The target was the bacterial type III effector protein HopJ: MSFTSLDDLKRALEQDPGHIDFADVIALVDAQFSFTATAFANGELQNAAGQNNGSCKLLALGQYLALDKDQTLALFGHYYRDEVLGNPDGSDHGNIRNFMRTGHAGVAFAQFPLLAKA

The starting design was a 68-residue minibinder: QLYSNITEKELLRVARFALKWAKKSKDPKFFRNIREKVEIYIEIAEERGFSKETKEVLKELKKVVEEN

The site comprised two stretches of HopJ. One ran from A39 to E44; the other passed from helical residues (R101, T102, H104 to G106) through a strand (V107 to F109) into a loop at A110. The binder met them with its N-terminal loop and first two helices. All structures, and the direction of every change in binding, came from computation and were not checked by experiment.

The first variant carried binder substitutions L2→S, N33→Y and K37→Q, and was expected to bind more weakly than the baseline, the best design so far. Y33 gained hydrogen bonds to target Q63 and the V107 backbone. Binder K37 had bonded to the backbone of target H104 and V107, whereas Q37 reached only H104, a loss that may have outweighed the gain. As with every disfavored variant, the substitutions were discarded.

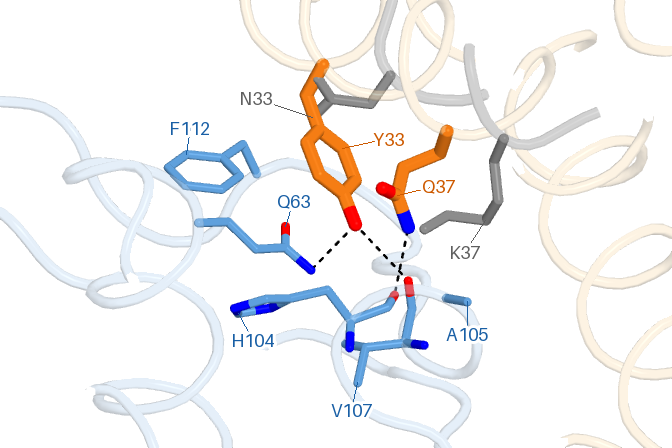
K37→Q and N33→Y are shown near target Q63, H104 and V107, with old side chains gray, new ones orange and target residues blue. Each close-up shows one of several predicted models, with close polar atoms joined by dashes; some don't hold up in repeat predictions, and the text doesn't count them.

L2→S, F17→N, W21→M and I42→T were predicted to diminish binding greatly. Binder F17 had bridged target A39 to A41 and A108 to A110, with W21 also against A110. The variant could not be placed reliably; a small, polar asparagine probably covers this alanine-rich patch poorly.

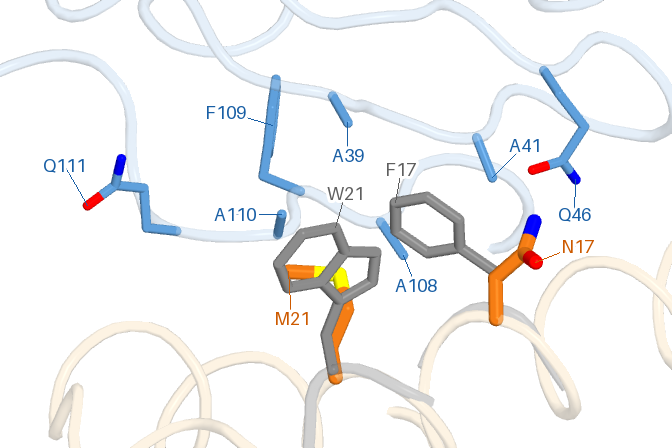
F17→N and W21→M are overlaid on the baseline pose near target A41 and A110.

The calculation strongly disfavored S4→T, E10→V, D27→S and Y41→Q. No dependable complex emerged. Valine could not preserve the salt bridge from binder E10 to target R101, and glutamine replaced a ring that had rested on target A105. Either loss could have mattered.

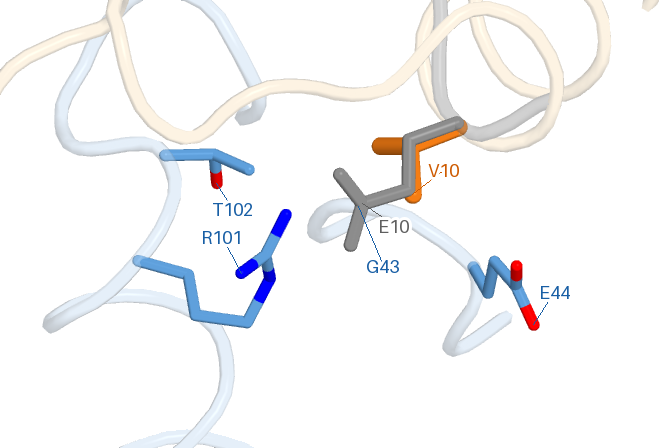
E10→V is overlaid on the baseline pose near target E44 and R101.

T7→E, F17→M, W21→Y and K37→V were expected to hurt considerably. The binding geometry was uncertain, but methionine lacks the flat face of F17, and valine cannot donate the hydrogen bonds that K37 had offered the target backbone.

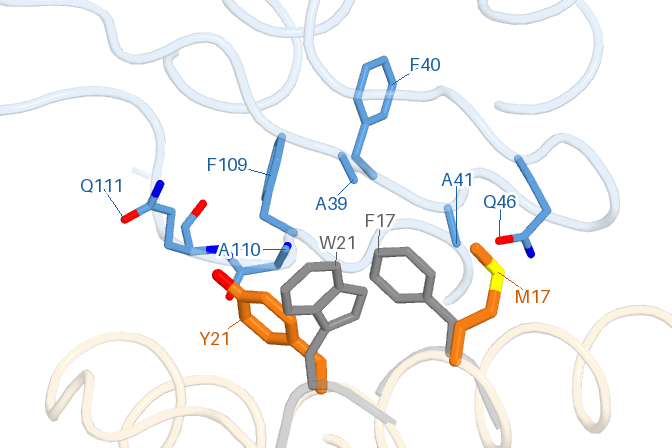
F17→M and W21→Y are superimposed on the baseline beside target F40, F109 and A110.

With N5→E, V14→F, F17→Q and K37→N, the modelled interaction became much weaker. Binder V14 had fitted against target G43 and G106. Glycines allow a close approach, so phenylalanine may have been too bulky there, compounding the loss of the F17 ring, though no reliable structure showed this.

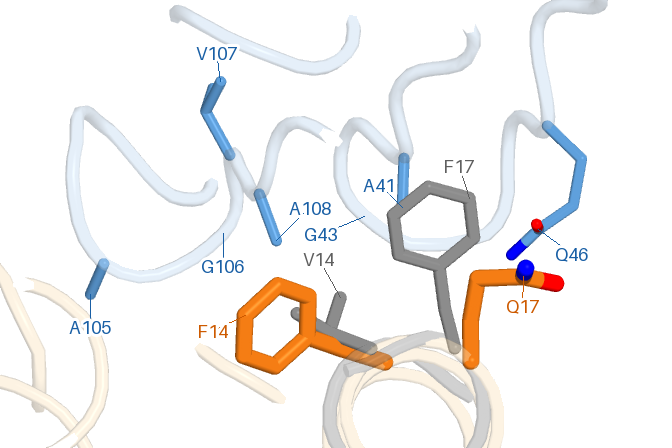
F17→Q and V14→F are superimposed on the baseline beside target G43, G106 and A108.

A variant bearing L2→A, V14→I, F17→D and D27→N was expected to be a far weaker binder. Its placement was unresolved. In the old arrangement, aspartate would have buried a charge on the nonpolar patch under binder F17, presumably at a high cost in lost hydration.

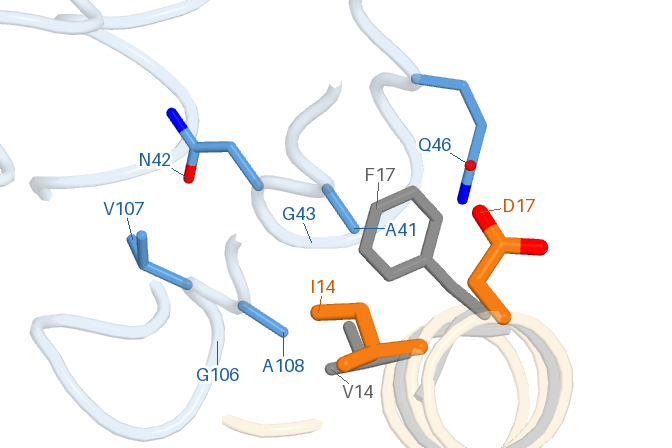
F17→D and V14→I appear on the baseline pose with target A41, G106 and A108.

N5→T, T7→E, K9→N and K37→L were strongly disfavored by the calculation. They removed the charge that paired binder K9 with target E44 and the hydrogen-bond donor at position 37. No convincing complex formed even with the aromatic residues intact, suggesting that polar contacts also mattered.

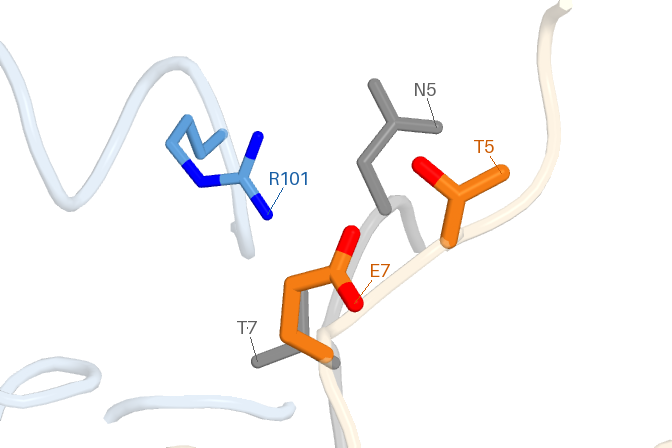
N5→T and T7→E appear on the baseline pose with target R101.

Together, S4→Y, K9→G, E10→L and N33→Y were predicted to diminish binding sharply. The salt bridges from binder K9 and E10 to target E44 and R101, respectively, were no longer possible, and glycine may have loosened the first helix. The new contacts could not be assigned with confidence.

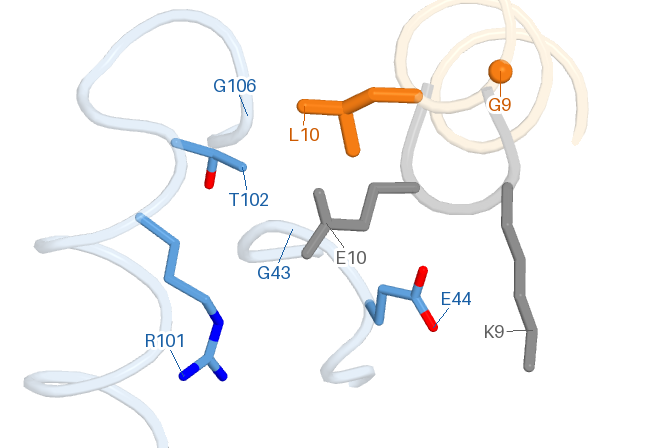
E10→L and K9→G are shown with target G43, E44 and R101.

N5→Y, R13→N, K29→H and F30→A made the modelled interaction much weaker. Binder R13 had lain against target E44, and binder F30 against target A110. The shorter replacements plausibly fell short of both, although the variant's orientation was uncertain.

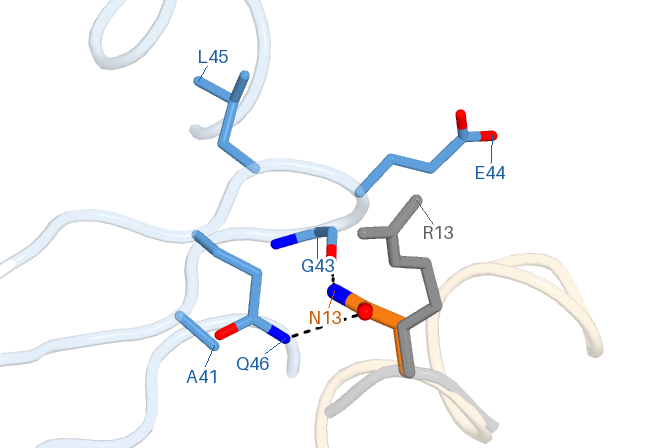
R13→N is shown beside target G43, E44 and L45.

L2→S, N5→D, K29→P and K37→Q were predicted to boost binding, and all four entered the baseline. D5 kept the backbone hydrogen bonds to target R101 and now also packed against it, perhaps helped by their opposite charges. Q37 preserved the bonds to the backbone of target H104 and V107, so a neutral amide could serve in place of lysine. P29 only grazed target F112, and S2 made no lasting contact. Elsewhere, binder I6, F30 and N33 gained contacts with target A105, Q111 and Q63, respectively. No single substitution could be credited.

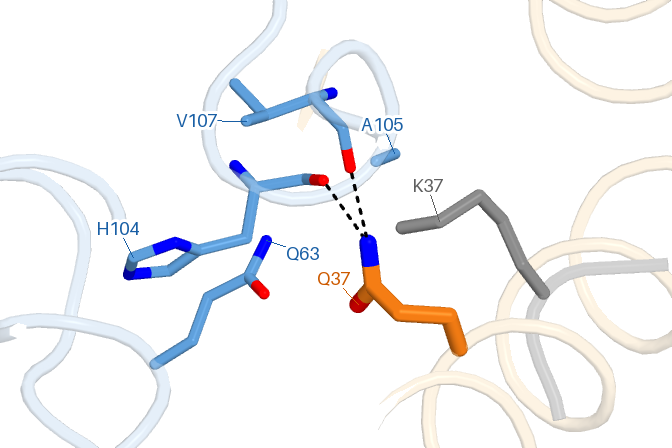
K37→Q is shown with target H104, A105 and V107.

On this baseline, E10→P, V14→L and I44→V were expected to hurt greatly. Proline removed the partner of target R101 and, lacking a backbone NH, may have distorted the binder's first helix. The model gave no trustworthy arrangement.

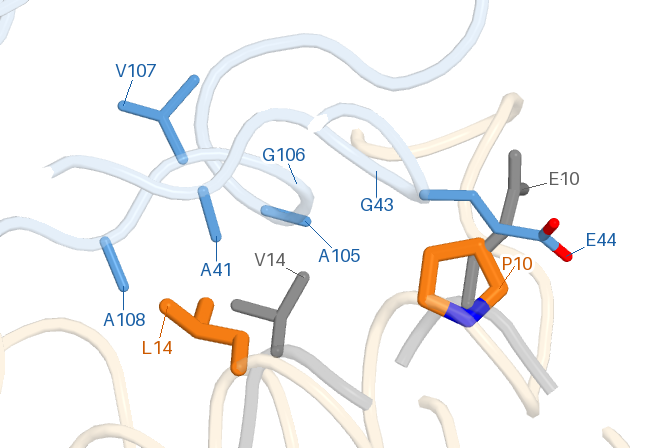
E10→P and V14→L are overlaid on the baseline pose near target G43, E44 and G106.

E10→D, R13→L, V14→L and F30→W were heavily disfavored by the calculation. Aspartate kept the charge but may have been too short to reach target R101, while leucine at 14 may have crowded the target glycines. Without a settled structure, both remained conjectures.

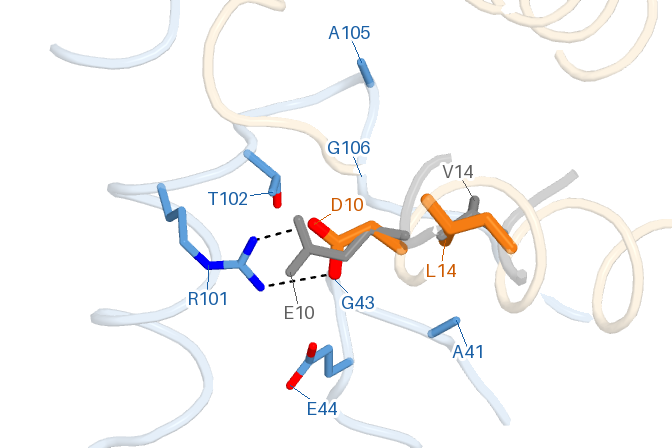
E10→D and V14→L are shown with target G43, R101 and G106.

After I6→F, F17→L, A18→E and Y41→F, the design was expected to bind far more weakly. Its position on HopJ was ill defined. Leucine offered less surface than F17, and glutamate introduced bulk and charge where binder A18 had just brushed target A108; both probably fitted the strand poorly.

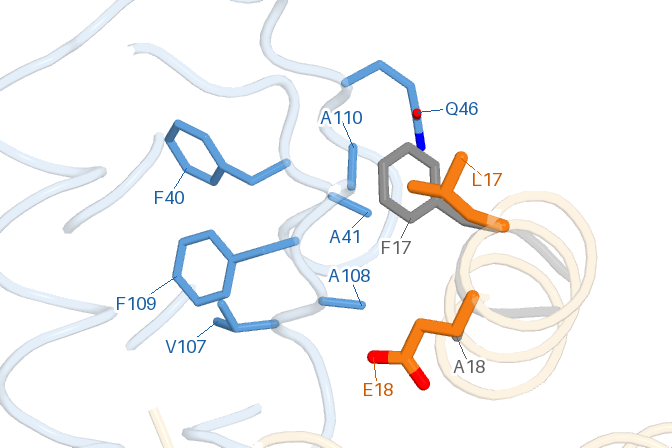
F17→L and A18→E are superimposed on the baseline beside target A41, A108 and F109.

S4→A, E10→L and V14→I were predicted to diminish binding severely. Binder S4 had hydrogen-bonded to the backbone of target T102, and E10 had paired with target R101. Nonpolar side chains could do neither, which may explain why no clear binding mode appeared.

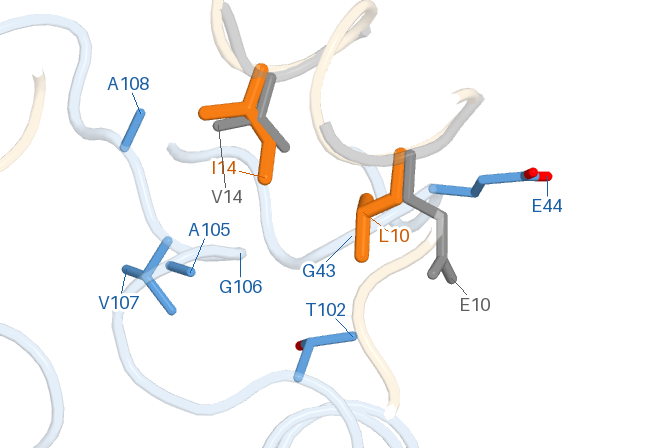
E10→L and V14→I appear on the baseline pose with target G43, E44 and G106.

With F17→L, P29→I and Q37→M, the modelled interaction weakened greatly. The complex was poorly determined, but methionine, though similar to glutamine in length, lacks the amide that had engaged the target backbone. The ring at binder position 17 was also missing again.

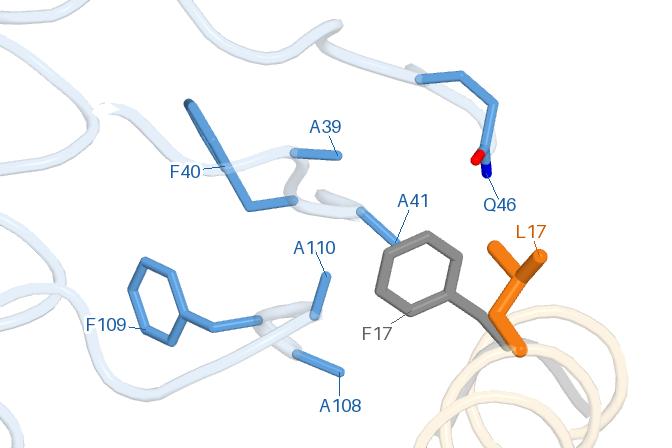
F17→L is overlaid on the baseline pose near target A39, A41 and A108.

A15→L, R32→K and N33→Y were expected to help greatly, and were carried into the baseline. Binder N33 had hydrogen-bonded to target Q63 and touched F112. Y33 lay against target Q63, F109 and F112 and bonded to the F109 backbone, suiting tyrosine's combination of a broad ring and a polar tip. Binder Y3 gained a backbone hydrogen bond to target K69, and binder I40 met target A105, while V14 lost target G43.

Neither L15 nor K32 contacted HopJ consistently, so Y33 was the likeliest contributor, but it was never tested alone. It had also appeared in two disfavored variants, in the first of which it bonded to target V107 instead. Its value apparently depended on its surroundings.

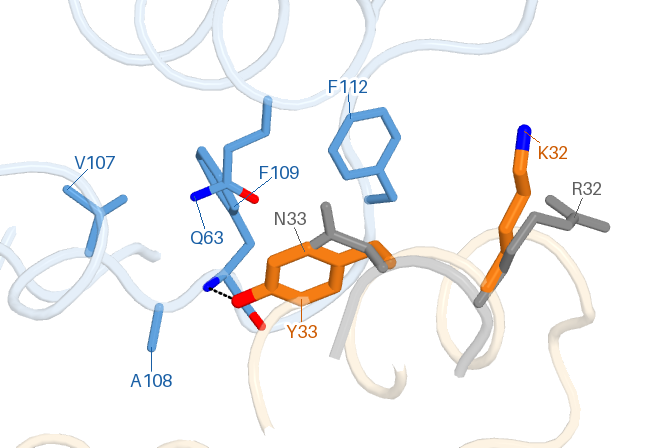
N33→Y and R32→K are shown with target Q63, F109 and F112.

T7→S, W21→L, Y33→N and Q37→F were expected to give a much weaker binder. Rings that had covered target A110, F109 and F112 were removed, and phenylalanine could not replace the hydrogen bonds of Q37. These losses plausibly combined, and no reliable fit was found.

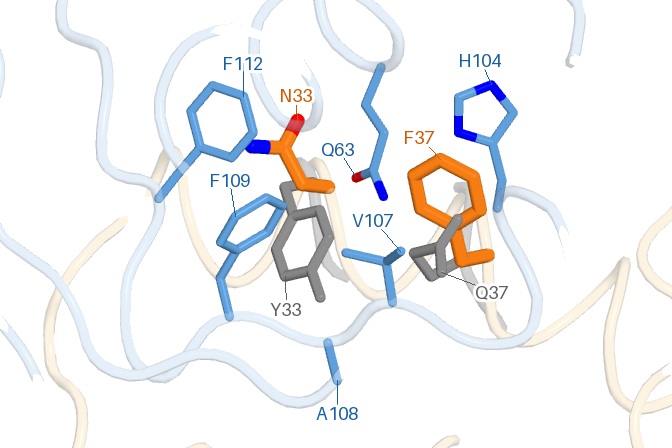
Y33→N and Q37→F are superimposed on the baseline beside target Q63, H104 and F109.

I6→W, F17→I and Y41→I were strongly disfavored by the calculation. Tryptophan may have overfilled the space binder I6 occupied against target T102 and A105, while branched isoleucines replaced two flat contact surfaces. The resulting geometry was uncertain.

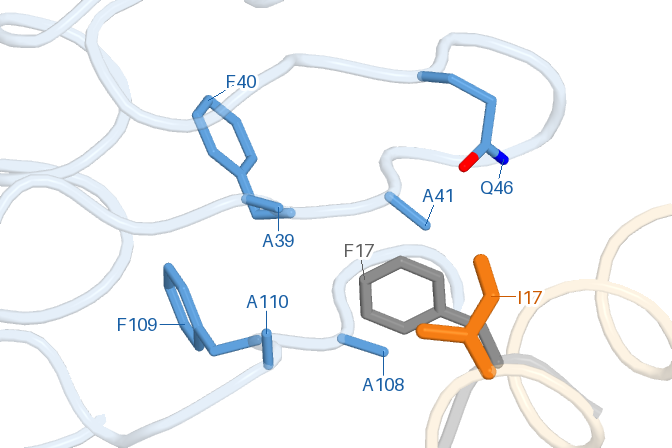
F17→I appears on the baseline pose with target F40, A108 and F109.

F17→W, W21→N and I40→M were predicted to diminish binding greatly. Yet W17 touched the same target residues as F17, N21 still met target A110, and M40 added target H104. Binder Y41 regained a hydrogen bond to the backbone of target A105, while binder F30 lost A110. Thinner aromatic cover of A110 may have contributed, but the contacts did not explain so large a decline.

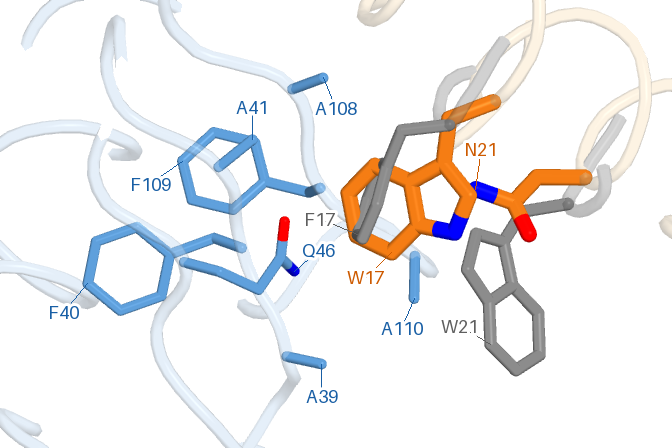
F17→W and W21→N are shown with target A41, F109 and A110.

The best design, predicted to bind far more strongly than the start, carried L2→S, N5→D, A15→L, K29→P, R32→K, N33→Y and K37→Q: QSYSDITEKELLRVLRFALKWAKKSKDPPFFKYIREQVEIYIEIAEERGFSKETKEVLKELKKVVEEN

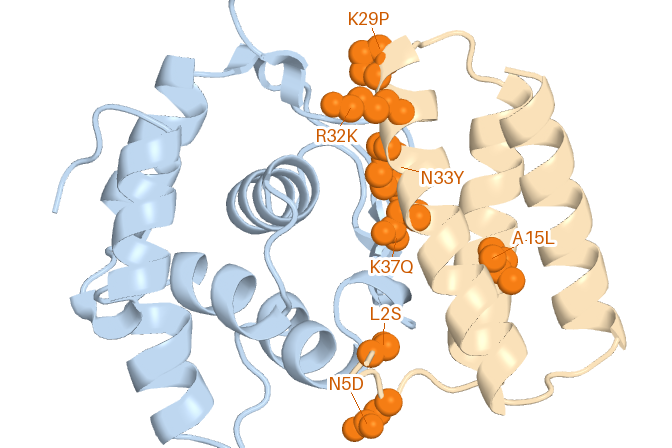
The final complex is shown with HopJ pale blue, the binder pale orange and side chains that differ from the start as orange spheres.

The predictions favored a binder that covered HopJ's small nonpolar residues with rings and hydrogen-bonded to its exposed backbone. Because substitutions came in groups, the preference at each position remained an inference. Binder F17 spanned the central patch, W21 and F30 covered target A110, and Y33 extended the interface to target Q63, F109 and F112. A compact V14 suited target G106, while binder I6, I40 and Y41 surrounded target A105. The polar anchors were S4 for target T102, D5 and E10 for target R101, and a donor such as glutamine at 37 for the backbone of target H104 and V107. Every variant that replaced binder E10, V14, F17 or W21 was strongly disfavored, even when the replacement was chemically similar, as was every variant with a nonpolar side chain at 37.